Biochemist: The target is a bacterial MarR family transcriptional regulator: MSAEHRIRVARVYDQPSDDDGVRILVDRVWPRGFRKDDPRVGHWFKDAAPSAELRHWYDHRPERFDEFVSRYEQELSTPEGQAAVAGLRELIGSHTATLVTATRELAGSQAAVLAELLNS

The starting minibinder is: SSLSRPVRADLLRRFLRRFREFSGAQRRAFFEVLREFLRRKEKPSLDQLIGAAFYAAEQGEKVQ

The two are predicted to dock like this:
Amino acid sequence: MSAEHRIRVARVYDQPSDDDGVRILVDRVWPRGFRKDDPRVGHWFKDAAPSAELRHWYDHRPERFDEFVSRYEQELSTPEGQAAVAGLRELIGSHTATLVTATRELAGSQAAVLAELLNS
Amino acid sequence: SSLSRPVRADLLRRFLRRFREFSGAQRRAFFEVLREFLRRKEKPSLDQLIGAAFYAAEQGEKVQ
């Protein structure tokens, strides 16, 4: 299914706009140099982030993206993963949202995968 | 201020309401998630507890 307008992806460094809706940082690790109350991070929701093992293995290697998606979706299908996604859905509610990440390459990020899942 | 703080308070209220109304099946699903944390000797965060509650509500959503 194609992505809908409701859930967007951006870099956490991008200037917030009114169109963002709820901004949600989906990285496991807090962005270096950000204060705890930085307005570019609306809410820090790390519970749906890929495992450290998966993130380390992926290491932003674009040739691994398809396998990363498969393995990440497997992690999200466990009861704990489904609980994380359910919590994220409830955090978003009926609002539009922007999942933000410190990752430089948005198309190959966990945020992009997660947004696809939430928009489906 | 941040949108997350008002939303967090709302989620907490909804968590408490949902949890109080759980059936036996929903309680089992909730504790299934928590068992994963216990197995790893990890303390679930408030967000994780809230997520587990909404997951449990979805699993036992039949006629409640």

Structural biologist: All structures and binding outcomes here are predictions, with no measurements behind them.

Biochemist: Binder Arg8, in helix 1, has no steady target contact, and Glu58, in helix 3, grazes target Ala86. Does Arg8Leu/Glu58Trp weaken or strengthen the grip?

Structural biologist: It weakens the predicted grip, so the starting sequence remains our baseline. No reliable pose emerges to show which replacement is responsible.

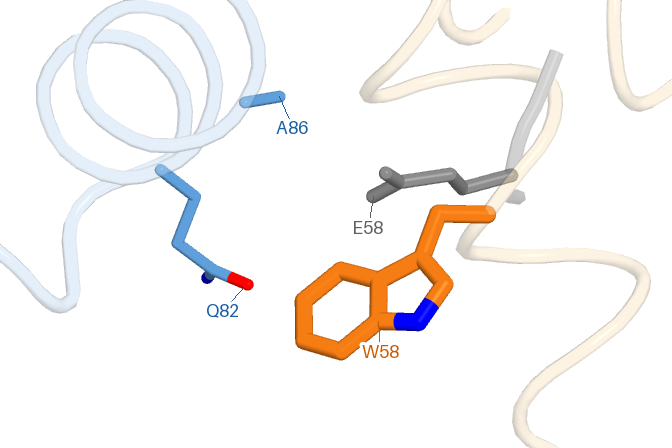
Glu58Trp near target Gln82 and Ala86, with the old side chain gray, the new one orange and target residues blue. These views use one predicted model apiece and draw its polar contacts as dashes; the text follows the consensus of the predictions, so the two can differ.

Biochemist: Binder Leu11 rests against target Glu90 and Leu91. In helix 2, Phe37 touches target Glu80 and Arg40 forms a salt bridge with it. Does Leu11Ile/Phe37Tyr/Arg40Gln raise, lower or preserve binding?

Structural biologist: It lowers predicted binding sharply, leaving the pose uncertain. Neutral glutamine cannot keep the salt bridge, though the other replacements may also contribute.

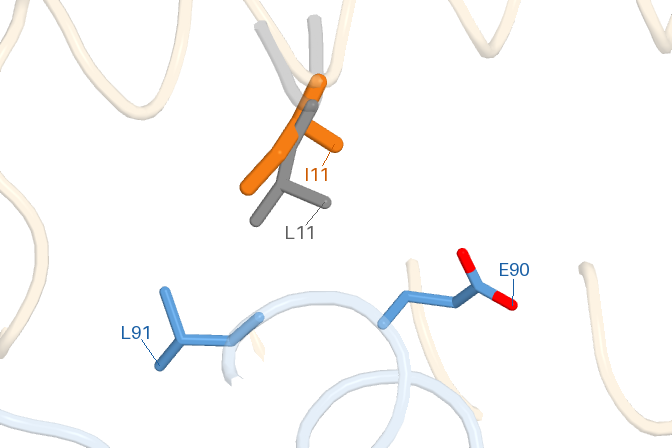
Leu11Ile, overlaid on the earlier pose, beside target Glu90 and Leu91.

Biochemist: Binder Glu42, in a loop, has no steady partner, while Phe54, in helix 3, lies against target Glu90. True or false: Glu42Ile/Phe54Ala changes binding very little.

Structural biologist: False; predicted binding improves, and both enter the baseline. Ile42 makes no steady contact, but Ala54 meets target Ala86 and Glu90. Binder Arg18 gains a salt bridge to that glutamate, Ile50 packs against it, and binder Asp47 reaches target Phe45, while Phe37 and Arg40 release target Glu80. The smaller alanine may let helix 3 settle closer, but its effect isn't isolated.

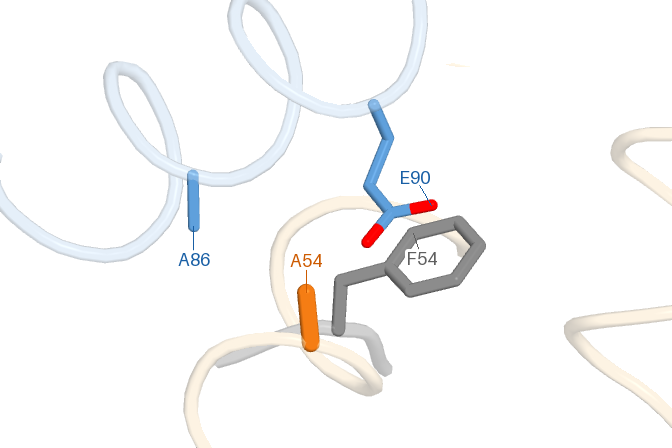
Phe54Ala beside target Ala86 and Glu90.

Biochemist: Binder Arg14 forms a salt bridge with target Glu90. Binder Asp47 hydrogen-bonds to target His43, touches Phe45 and sits near the target's own Asp47. Does Arg14Met/Asp47Asn raise binding?

Structural biologist: It doesn't; predicted binding falls steeply, with no dependable pose. Losing the salt bridge may outweigh any relief of repulsion between the aspartates.

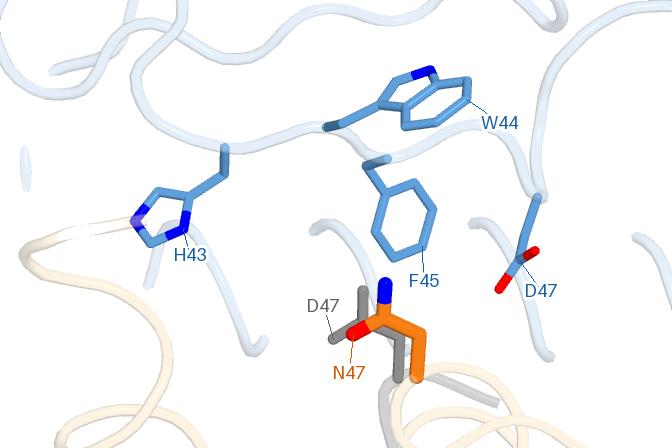
Binder Asp47Asn with target His43, Trp44, Phe45 and Asp47.

Biochemist: Binder Leu16, in helix 1, makes no lasting target contact. How does Leu16Arg fare against the baseline?

Structural biologist: It fares better in the prediction and is kept. Arg16 makes no lasting contact either, so the interface doesn't explain the gain.

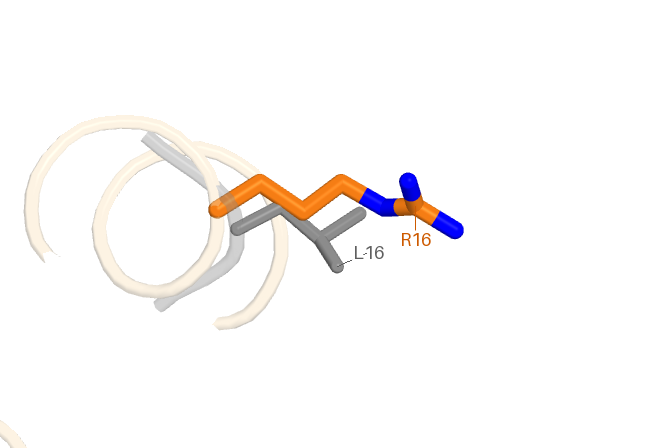
Leu16Arg, with no target residue close enough to draw.

Biochemist: Binder Tyr55, in helix 3, lies against target Pro79, Gln82 and Ala83. Does Tyr55Gly loosen or tighten the grip?

Structural biologist: It greatly loosens the modelled grip, and the binder can't be placed reliably. Glycine removes the ring covering that patch and may also destabilize the helix.

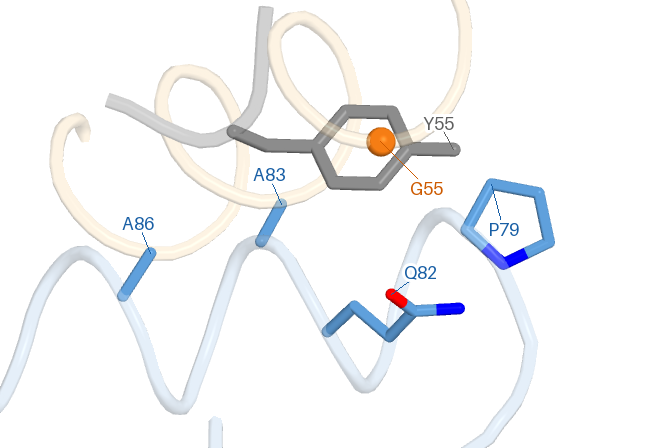
Tyr55Gly, overlaid on the earlier pose, with target Pro79, Gln82, Ala83 and Ala86.

Biochemist: Binder Arg18, in helix 1, pairs with target Glu90. Does Arg18Asn raise, lower or preserve binding?

Structural biologist: It lowers computed binding drastically, without a trustworthy pose. Asparagine is short and neutral, so losing the salt bridge is the likely cause.

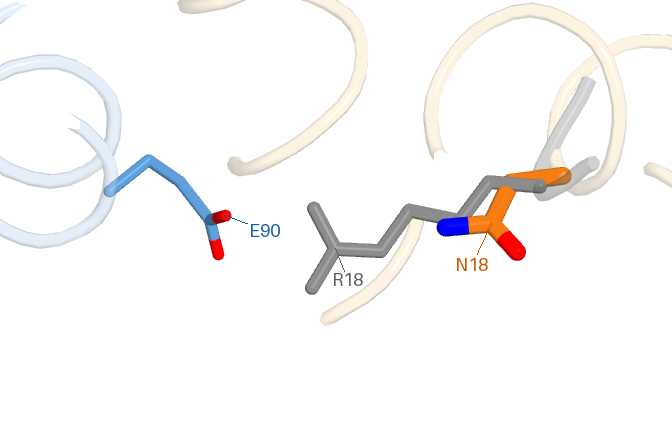
Arg18Asn, overlaid on the earlier pose, with target Glu90.

Biochemist: Binder Asp47 engages target His43 and Phe45, and Ala52, also in helix 3, brushes target Ala83. True or false: Asp47Tyr/Ala52Leu makes little difference.

Structural biologist: False; predicted binding deteriorates badly. Both side chains grow and might crowd the interface, but the pose is too uncertain to tell.

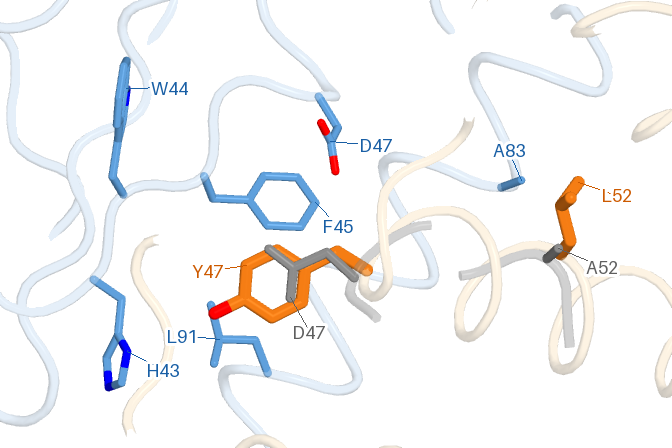
Asp47Tyr/Ala52Leu with target residues including His43, Phe45 and Ala83.

Biochemist: Binder Ser2, in a loop, hydrogen-bonds to the backbone of target Gly42. Binder Asp47 bonds to target His43, and binder Gln48 to target Asp47. Does Ser2Tyr/Asp47Gln/Gln48His raise binding?

Structural biologist: It doesn't; expected binding drops. Tyr2 meets target Trp30, Lys36 and Trp44 and makes a backbone hydrogen bond with His43, while His48 keeps the bond to target Asp47. However, Gln47 retains only the contact with target Phe45, and binder Glu36 approaches the like-charged target Glu80. Those costs may outweigh the added packing.

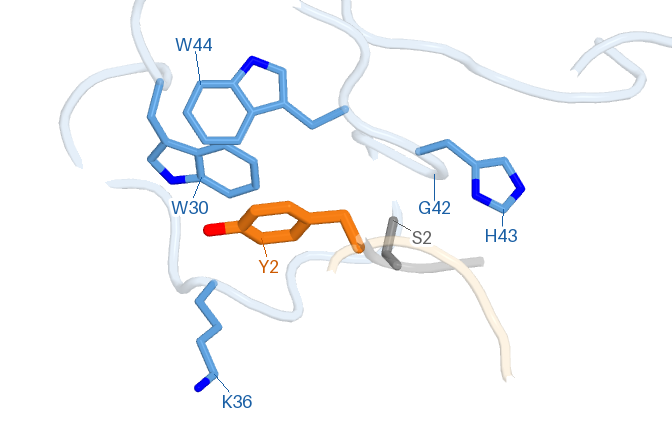
Ser2Tyr with target Trp30, Lys36, Gly42, His43 and Trp44.

Biochemist: Binder Gly51 skims target Ala83, Ala86 and Gly87, one turn from where binder Asp47 holds target His43. How does the Asp47Phe/Gly51Asp design fare?

Structural biologist: Far worse, by prediction, with no settled pose. Phenylalanine cannot supply the hydrogen bond, and Asp51 probably forces a charge into a tight space.

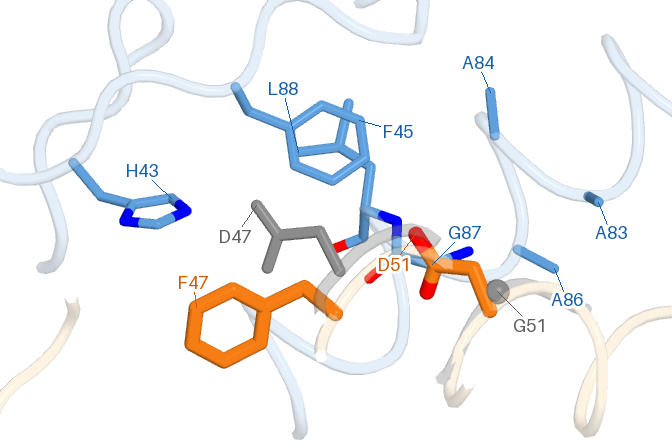
Asp47Phe/Gly51Asp, overlaid on the earlier pose, with target residues including His43, Phe45, Ala83 and Gly87.

Biochemist: Binder Gln48 touches and hydrogen-bonds to target Asp47. Does Gln48Ser weaken or strengthen the grip?

Structural biologist: It strengthens the predicted grip and joins the baseline. Ser48 keeps a hydrogen bond to target Asp47 and adds a backbone one, perhaps because a shorter side chain allows a closer approach. Binder Phe37 also reaches that aspartate, although Glu36 now sits against target Glu80 and Ser2 loses its bond to target Gly42.

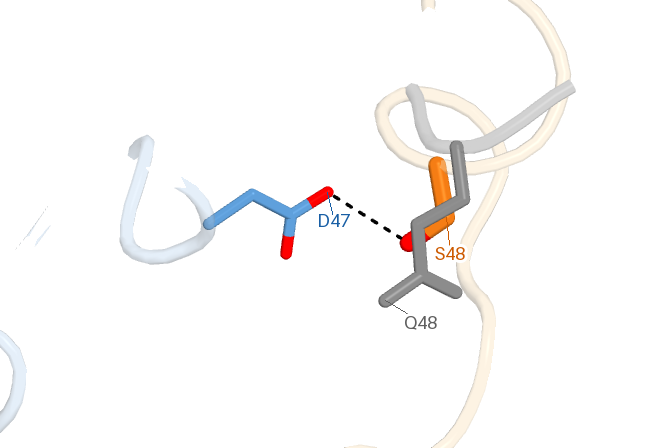
Gln48Ser beside target Asp47.

Biochemist: In this baseline, binder Ser2 grazes target Gly42 and His43, Arg40 again pairs with target Glu80, and binder Asp47 holds target His43 and Phe45. Does Ser2His/Arg40Asn/Asp47Tyr raise, lower or preserve binding?

Structural biologist: It lowers modelled binding severely, and the binder shifts. His2 and Asn40 make only glancing contacts, while Tyr47 moves to target Gly87, Glu90 and Leu91. Binder Phe37 and Ile42 find new packing, apparently too little to offset losing the Arg18 and Arg40 salt bridges.

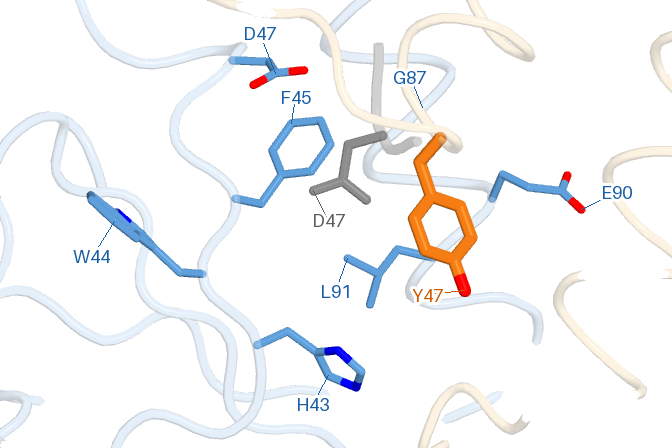
Binder Asp47Tyr with target residues including His43, Gly87, Glu90 and Leu91.

Biochemist: Binder Leu3 contacts target His43 and Leu91, Leu11 contacts target Glu90 and Leu91, and Tyr55 covers target Pro79, Gln82 and Ala83. True or false: Leu3Phe/Leu11Ala/Tyr55Phe hardly changes binding.

Structural biologist: False; predicted binding suffers heavily. The pose shifts, Phe3 and Ala11 lack steady contacts, and Phe55 merely brushes target Ala86. Helix 2 loses packing too. These side chains probably help seat the binder, but their effects can't be separated.

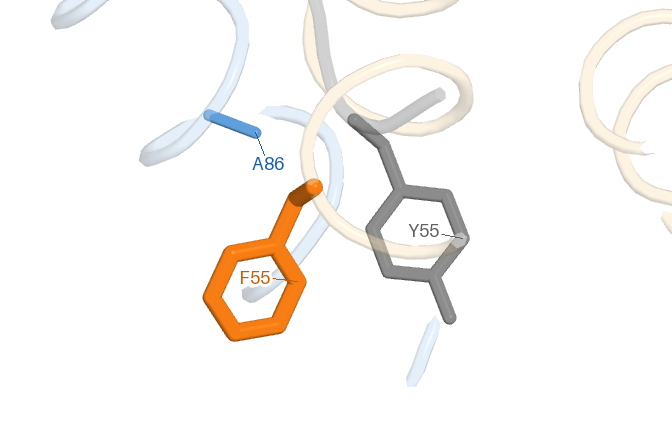
Tyr55Phe near target Ala86, with the old binder overlaid on the new pose.

Biochemist: Binder Arg40 lies against target Glu80 in a salt bridge. Does Arg40Tyr alone raise binding?

Structural biologist: It doesn't; computed binding is much lower. Tyr40 finds no steady partner, suggesting that this site needs arginine's charge and reach.

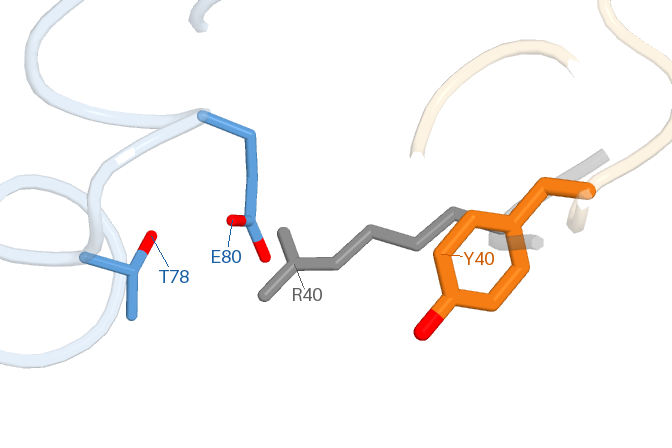
Arg40Tyr with target Thr78 and Glu80.

Biochemist: Binder Val33, Glu36 and Arg40 all touch target Glu80, with Val33 also meeting target Pro79 and Ala83. How does Val33Phe/Glu36Tyr/Arg40Tyr fare?

Structural biologist: Much worse in the prediction, with no convincing pose. Arg40Tyr is already damaging alone, so this says little about the other two replacements.

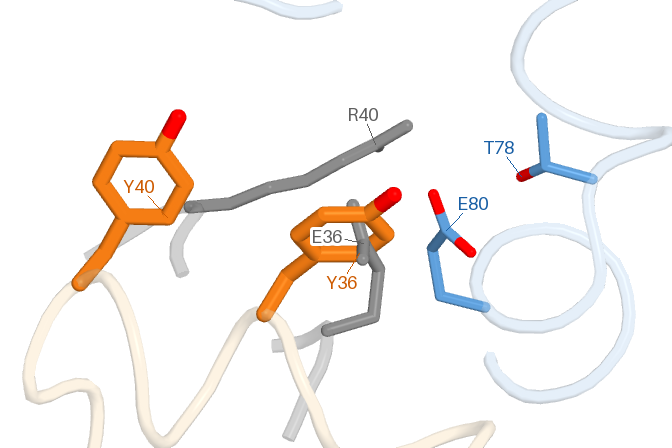
Glu36Tyr/Arg40Tyr, overlaid on the earlier pose, with target Thr78 and Glu80.

Biochemist: Binder Ile42 only lightly touches target Arg28 and Asp47. Does Ile42Asn loosen or tighten the grip?

Structural biologist: It greatly loosens the expected grip and leaves the placement unresolved. Such faint contacts don't explain that; perhaps the hydrophobic side chain supports the loop.

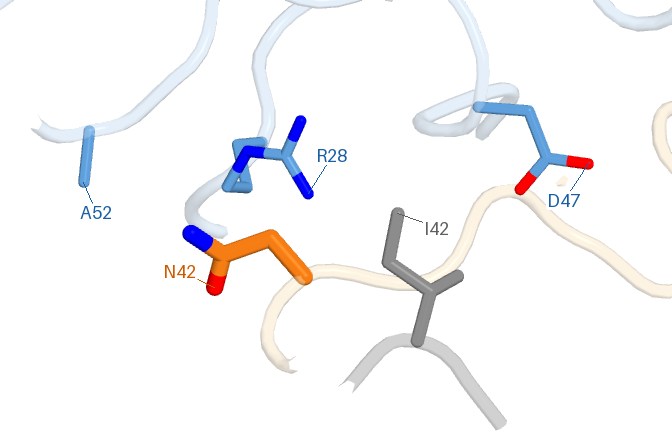
Ile42Asn, overlaid on the earlier pose, with target Arg28, Asp47 and Ala52.

Biochemist: Binder Glu32 and Leu38, in helix 2, and Glu61, in helix 3, have no steady target contacts in the baseline. Does Glu32Gln/Leu38Ile/Glu61Arg raise, lower or preserve binding?

Structural biologist: It raises predicted binding, and all three are kept. None gains a steady contact. A more positive binder may suit this acidic site, but that is conjecture.

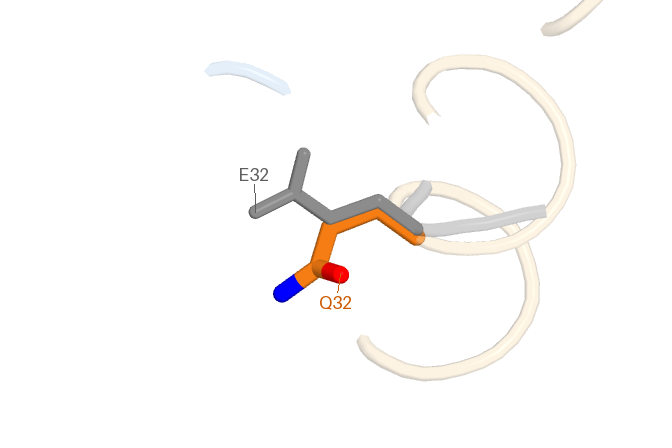
Glu32Gln, with no target residue near enough to show.

Biochemist: Binder Arg18 pairs with target Glu90, and binder Asp47 engages target His43 and Phe45. True or false: Arg18Met/Asp47Glu changes binding very little.

Structural biologist: False; modelled binding deteriorates sharply. Met18 has no steady partner, Glu47 keeps only target Phe45, and Ser48 loses its backbone bond with target Asp47. As with Arg18Asn, the missing salt bridge probably matters, though the longer Glu47 may also fit poorly.

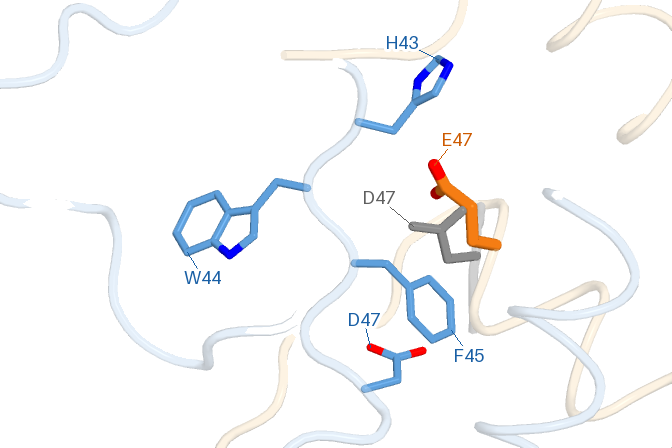
Binder Asp47Glu with target His43, Trp44, Phe45 and Asp47.

Biochemist: Binder Ala52 just grazes target Ala83. Does Ala52Val raise binding?

Structural biologist: It doesn't; predicted binding falls. Val52 still grazes that alanine, but binder Val33 loses target Pro79 and Ala83, and Phe37 loses target Asp47. The extra bulk may nudge helix 2 out of position.

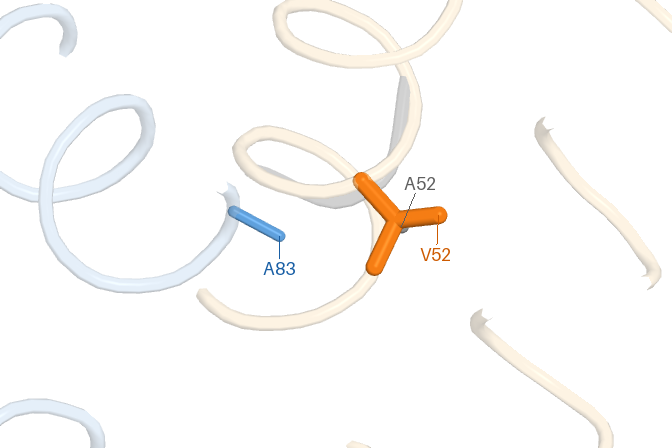
Ala52Val beside target Ala83.

Biochemist: Which design comes out best overall?

Structural biologist: The one carrying Leu16Arg/Glu32Gln/Leu38Ile/Glu42Ile/Gln48Ser/Phe54Ala/Glu61Arg. It has a confidently modelled interface and is predicted to bind far better than the start: SSLSRPVRADLLRRFRRRFREFSGAQRRAFFQVLREFIRRKIKPSLDSLIGAAAYAAEQGRKVQ

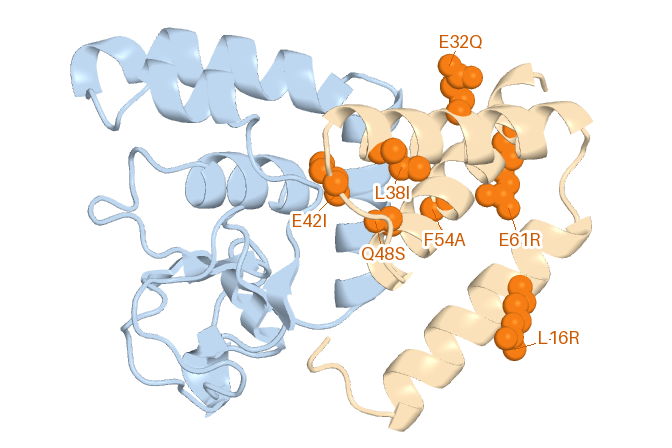
The final complex, with the target pale blue, the binder pale orange and side chains that differ from the start as orange spheres.

Biochemist: What does this target want from a binder?

Structural biologist: The predictions favor long, positive side chains facing its glutamates: binder Arg14 and Arg18 at target Glu90, and Arg40 at target Glu80. Single replacements support Arg18 and Arg40 most directly. They also favor Tyr55 over target Pro79, Gln82 and Ala83, and hydrophobic Ile42 in the binder's loop. Binder Leu3, Leu11, Val33 and Phe37 supply further packing, though none is tested alone.

Along helix 3, the predictions favor short side chains: polar Asp47 at target His43, Ser48 at target Asp47, and small Gly51, Ala52 and Ala54 near the target's helix. Every design replacing binder Asp47 fares worse, though always alongside other replacements. The changes to avoid are neutralizing the interface arginines, stripping away the ring at 55, putting a polar residue like asparagine at 42, and adding bulk where helix 3 lies close to the target.